# An antibody Fv against the toxin HicA

The target, HicA from Actinomycetota: MVKRKALLKEIDEFAKSRGVVAQITEGGSHTKFRVGENTTTVPRHSEIGENLAKAIRKQIGMEKKK

The starting Fv: VH: QVQLVQSGAEVKKPGSSVKVSCKASGGTISRHLISWVRQAPGQGLEWMGWILDYLGMDNYAQKFQGRVIITADESSNTAYMELNSLKSEDTAVYYCAKGMRLREGGGDYIYSLIFDIWGQGTMVTVSS VL: DIVLTQTPLSLPVSLGDQASISCRSSQSLLDSDGNNHLHWYLQKPGQSPKLLIYKASNRFSGVPDRFSGSGSGTDFTLKISRVEAEDLGVYFCSQGYNGNELTFGAGTKLELK

Binder residues carry H: (heavy chain) or L: (light chain), and target residues have no prefix. Numbering is sequential along each chain.

The site spanned a helix bearing L8, D12 and K16, the G19–V21 loop, and the Q23–E26 strand, with F33 and R34 on another strand. CDR-H2 faced the helix, CDR-H3 ran along Q23–E26, and CDR-L3 met the loop. Every structure and effect described here was computed, not measured. Each step was compared with the baseline, the best design up to that point.

## CDR-H3 and CDR-L3

H:E104Y was worth a look, because it impaired predicted binding. The CDR-H3 glutamate had only grazed T25, yet with tyrosine the model could not place the binder reliably. So faint a contact does not explain the loss, and the baseline stayed.

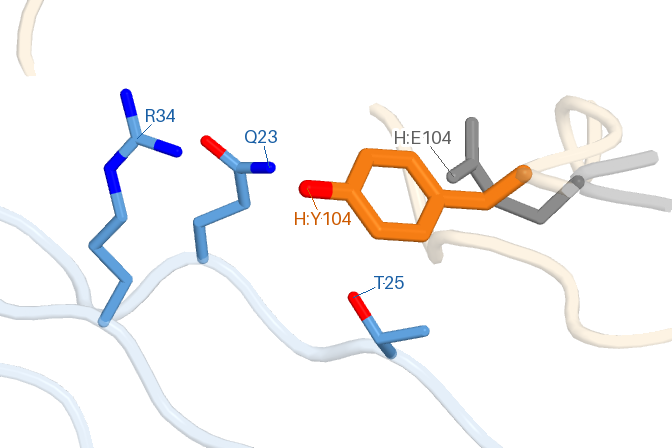
H:E104Y near target Q23, T25 and R34, with the old side chain gray, the new one orange and target residues blue. Here and below, any dashes link polar atoms that lie close in one sampled model; some don't hold up in repeat predictions, and the text doesn't count them.

According to the structural model, H:I110T together with L:Y97L greatly increased binding. The isoleucine had rested against Q23 and T25, whereas threonine hydrogen-bonded to T25, plausibly a better match for this polar patch. L:97 made no steady contact before or after. Neither change could be credited alone, and both entered the baseline.

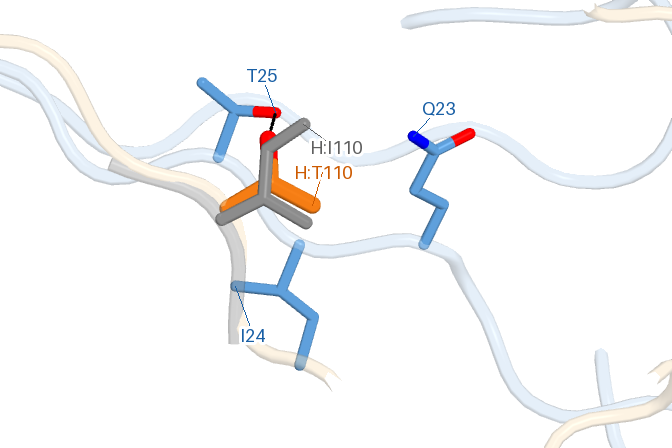
H:I110T with target Q23, I24 and T25.

In a word, the prediction for L:N100G was "worse". Asparagine had lain against V21, while glycine merely brushed G19, V20 and V21. Removing the side chain probably cost packing and may have loosened CDR-L3, so asparagine stayed.

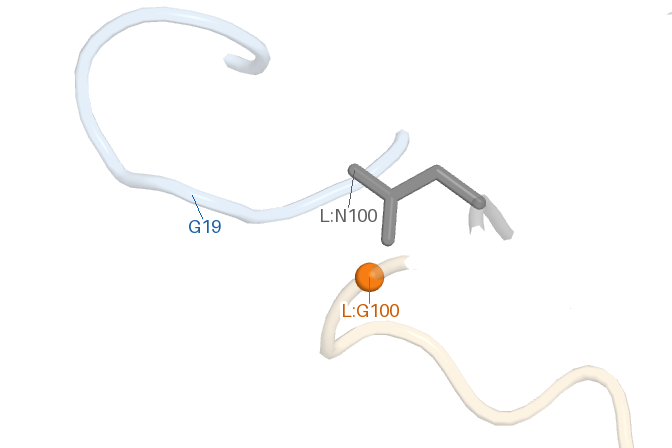
L:N100G near target G19, with the old binder laid onto the new pose.

Computationally, the binder carrying L:E101P compared unfavorably with the baseline and was dropped. Neither residue held a target contact, but L:N98 lost its backbone hydrogen bond to V21 and now touched R34. Packing was also lost between L:N100 and V21, and between H:M57 and I24. Proline restricts the backbone and may have reshaped the loop.

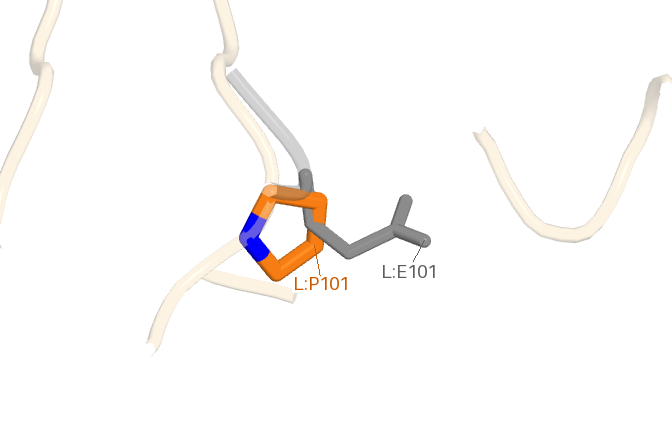
L:E101P, with the old binder laid onto the new pose and no target residue close enough to draw.

## The heavy-chain contact surface

H:Y54I with H:Y111T was expected to lower affinity sharply. In CDR-H2, H:Y54 had hydrogen-bonded to R44. In CDR-H3, H:Y111 had paired its backbone with I24 and leaned against I24 and E26. The variant had no dependable pose and was discarded, and this step could not divide the blame.

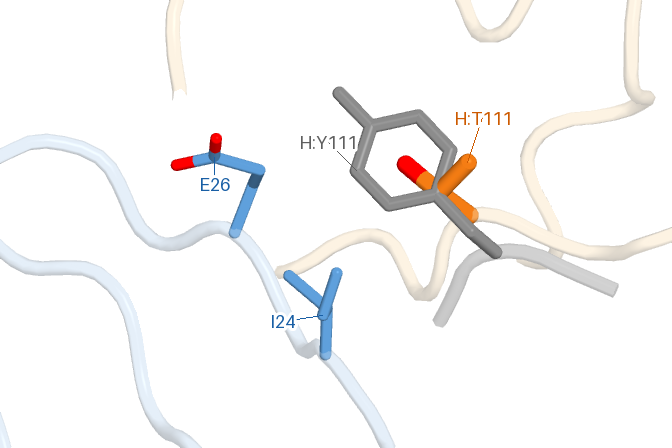
H:Y111T with target I24 and E26.

H:D58L was instructive because it barely moved predicted binding. Aspartate and leucine both hydrogen-bonded to K16 through the backbone, which likely explains why the side chain mattered little. Aspartate was retained.

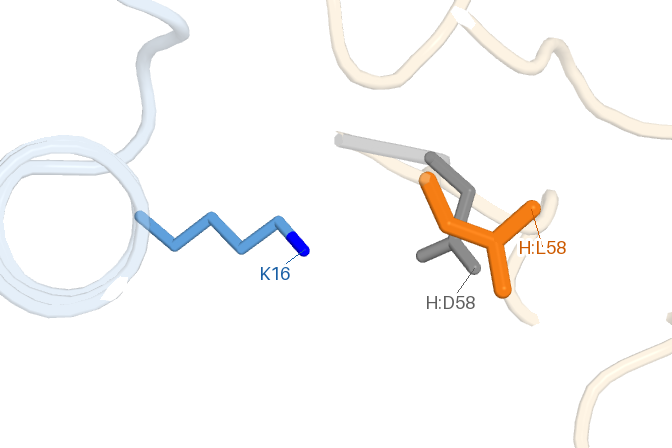
H:D58L with target K16.

In the structural model, H:Y54S increased binding and joined the baseline. The tyrosine's hydrogen bond to R44 disappeared, and serine made no lasting contact. That bond was evidently dispensable, though the contacts do not explain the gain.

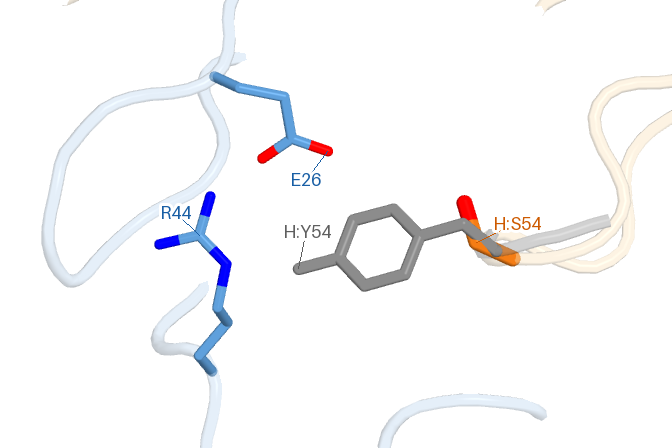
H:Y54S near target E26 and R44.

## Loop positions around the contact surface

Summed up in a word, the forecast for H:L113N was "better". Neither side chain at this CDR-H3 position engaged the target, but L:N98 gained packing against V20. The effect may have been indirect, through the way the loops sat together. The change was carried forward.

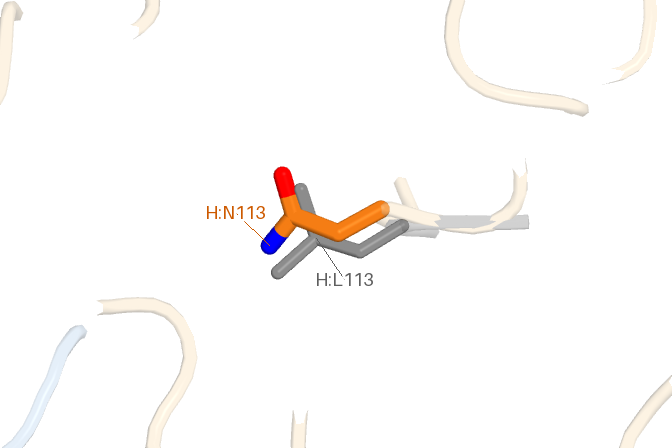
H:L113N, with no target residue close enough to draw.

Computationally, the binder with L:E101N bound comparably to the baseline and was not adopted. Asparagine, like glutamate, had no stable target contact. The charge therefore seemed unimportant, supporting the idea that proline had acted through the backbone.

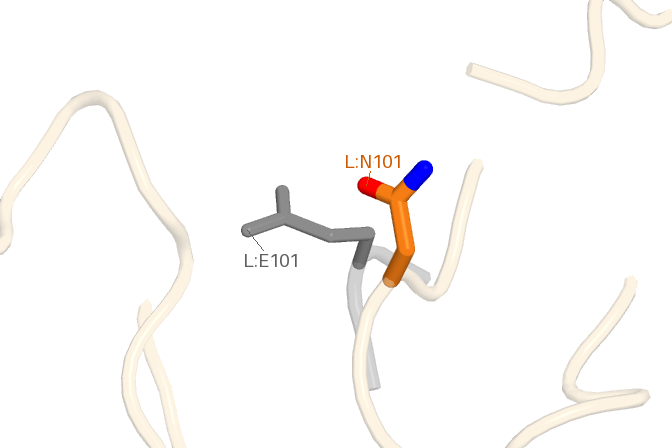
L:E101N, with no target residue close enough to draw.

H:R31K was expected to leave affinity about intact. This CDR-H1 arginine had started near the like-charged R44 but made no consistent contact in the current baseline, and neither did lysine. The swap preserved the charge, and arginine remained.

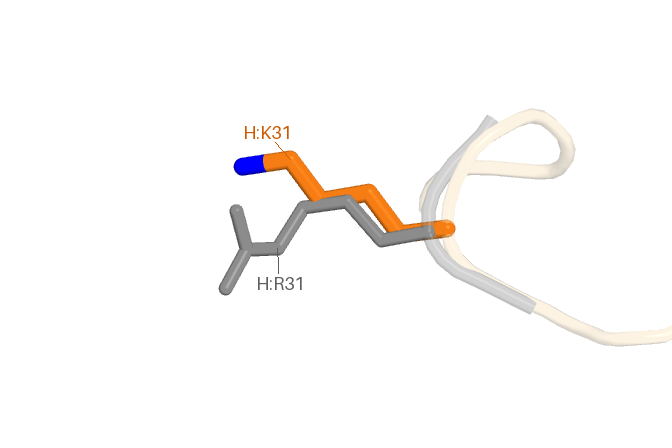
H:R31K, with no target residue close enough to draw.

## Along the loop and strand

L:G99S deserved a look, because it weakened modelled binding. Serine pressed against V21, which glycine had only skimmed. However, L:N98 exchanged its backbone hydrogen bond with V21 for a bond to the G19 backbone, and H:D58 came near the like-charged D12. Glycine stayed, perhaps suiting a loop shape that serine disturbed.

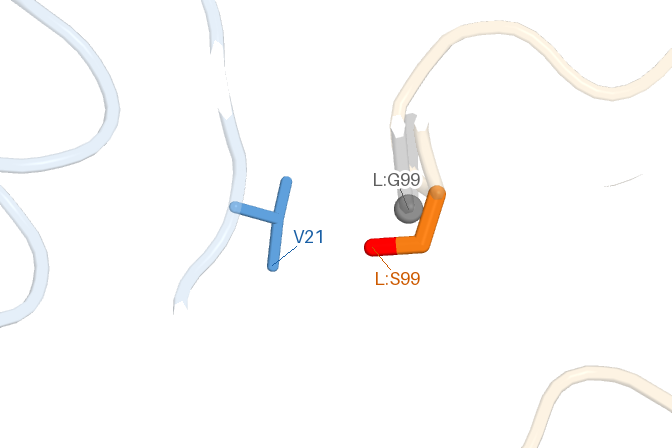
L:G99S with target V21.

According to the model, H:Y111Q greatly decreased binding and was rejected. Tyrosine had paired with the I24 backbone, covered I24 and E26, and hydrogen-bonded to E26. With glutamine, no credible pose emerged. Glutamine can form hydrogen bonds but lacks a broad ring, so aromatic packing probably mattered. The same loss could account for the earlier result with H:Y111T.

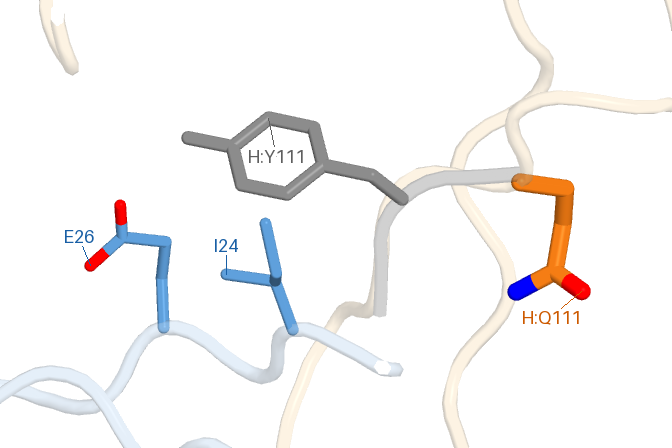
H:Y111Q with target I24 and E26, the variant laid onto the earlier design's pose.

The one-word prediction for H:Y109K with L:N100F was "worse". Lysine kept the backbone hydrogen bond to E26 but lost the tyrosine's packing there. Phenylalanine spread across G19, V20 and V21, where asparagine had met only V21, and H:D108 gained contact with T25. These additions did not yield a better design, but neither change was tested alone. Both were dropped.

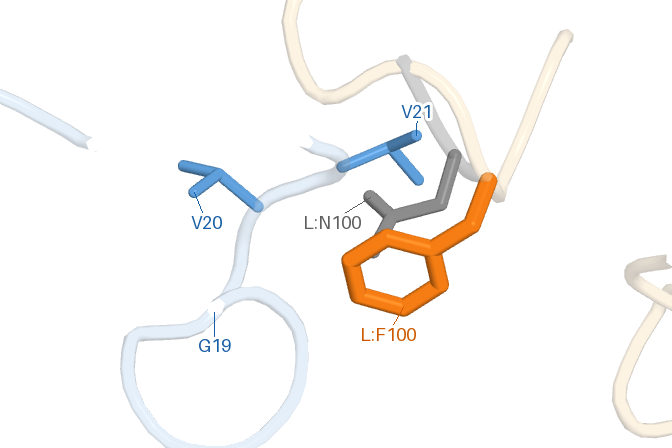
L:N100F with target G19, V20 and V21.

In the computation, the binder carrying H:T110S bound less favorably than the baseline. Threonine had hydrogen-bonded to T25, while serine only grazed I24 and T25. Elsewhere, L:N98 left V20, H:E104 settled against T25, and H:D58 formed a backbone hydrogen bond to D12 while nearing its like charge. Threonine stayed, its methyl group possibly helping to orient the hydroxyl.

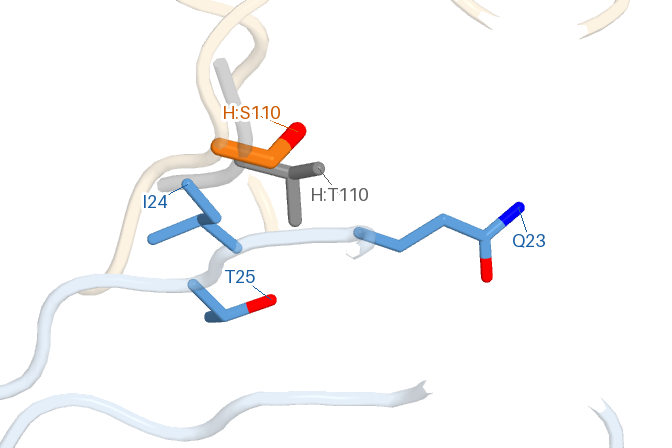
H:T110S with target Q23, I24 and T25.

## Between helix and strand

H:M57K was expected to lower affinity substantially. The CDR-H2 methionine had nestled among L8, D12, I24 and F33. Lysine kept the I24 contact, formed a salt bridge with D12 and hydrogen-bonded to the L8 backbone, but lost packing with L8 and F33. H:D108 also reached G27, and L:D33 formed a salt bridge with R34. These gains apparently could not repay placing a charge in a largely hydrophobic pocket, so methionine remained.

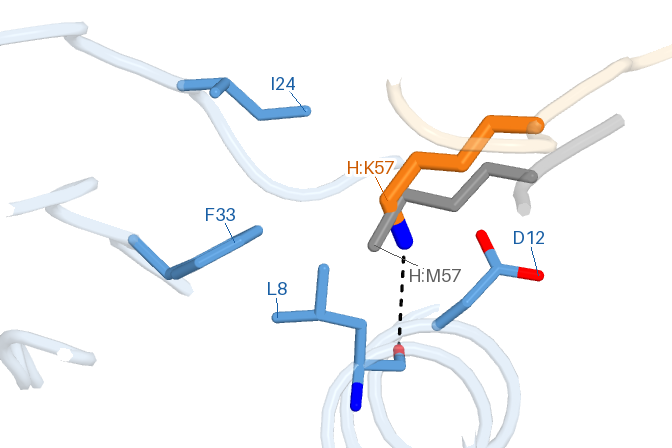
H:M57K with target L8, D12, I24 and F33.

## What this target wants

The best design combined H:Y54S, H:I110T, H:L113N and L:Y97L. It was predicted to bind far better than the starting Fv, with a confidently modelled interface.

Its sequence: VH: QVQLVQSGAEVKKPGSSVKVSCKASGGTISRHLISWVRQAPGQGLEWMGWILDSLGMDNYAQKFQGRVIITADESSNTAYMELNSLKSEDTAVYYCAKGMRLREGGGDYTYSNIFDIWGQGTMVTVSS VL: DIVLTQTPLSLPVSLGDQASISCRSSQSLLDSDGNNHLHWYLQKPGQSPKLLIYKASNRFSGVPDRFSGSGSGTDFTLKISRVEAEDLGVYFCSQGLNGNELTFGAGTKLELK

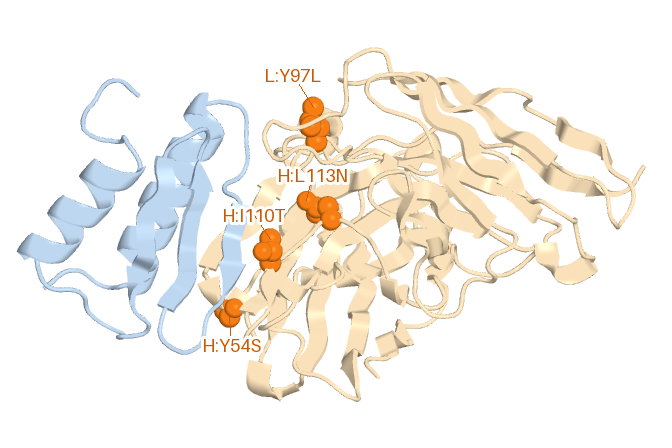
The final complex, with the target pale blue, the binder pale orange and side chains that differ from the start as orange spheres.

The predictions favored a CDR-H3 that paired with the target strand through the backbones of H:Y109 and H:Y111. They favored an aromatic ring at H:111 over I24 and E26, and threonine rather than serine at H:110, facing T25. The patch around L8, I24 and F33 suited the uncharged, flexible H:M57, with H:L55 alongside. Around V21, which H:W50 also touched, the model preferred L:G99 and L:N100, with the backbone bond from L:N98 intact.

Away from steady contacts, serine at H:54 and asparagine at H:113 were favored, while H:31 and H:58 tolerated the substitutions tried. The predictions argued against lysine at H:57, tyrosine at H:104, proline at L:101, and removing the ring at H:111.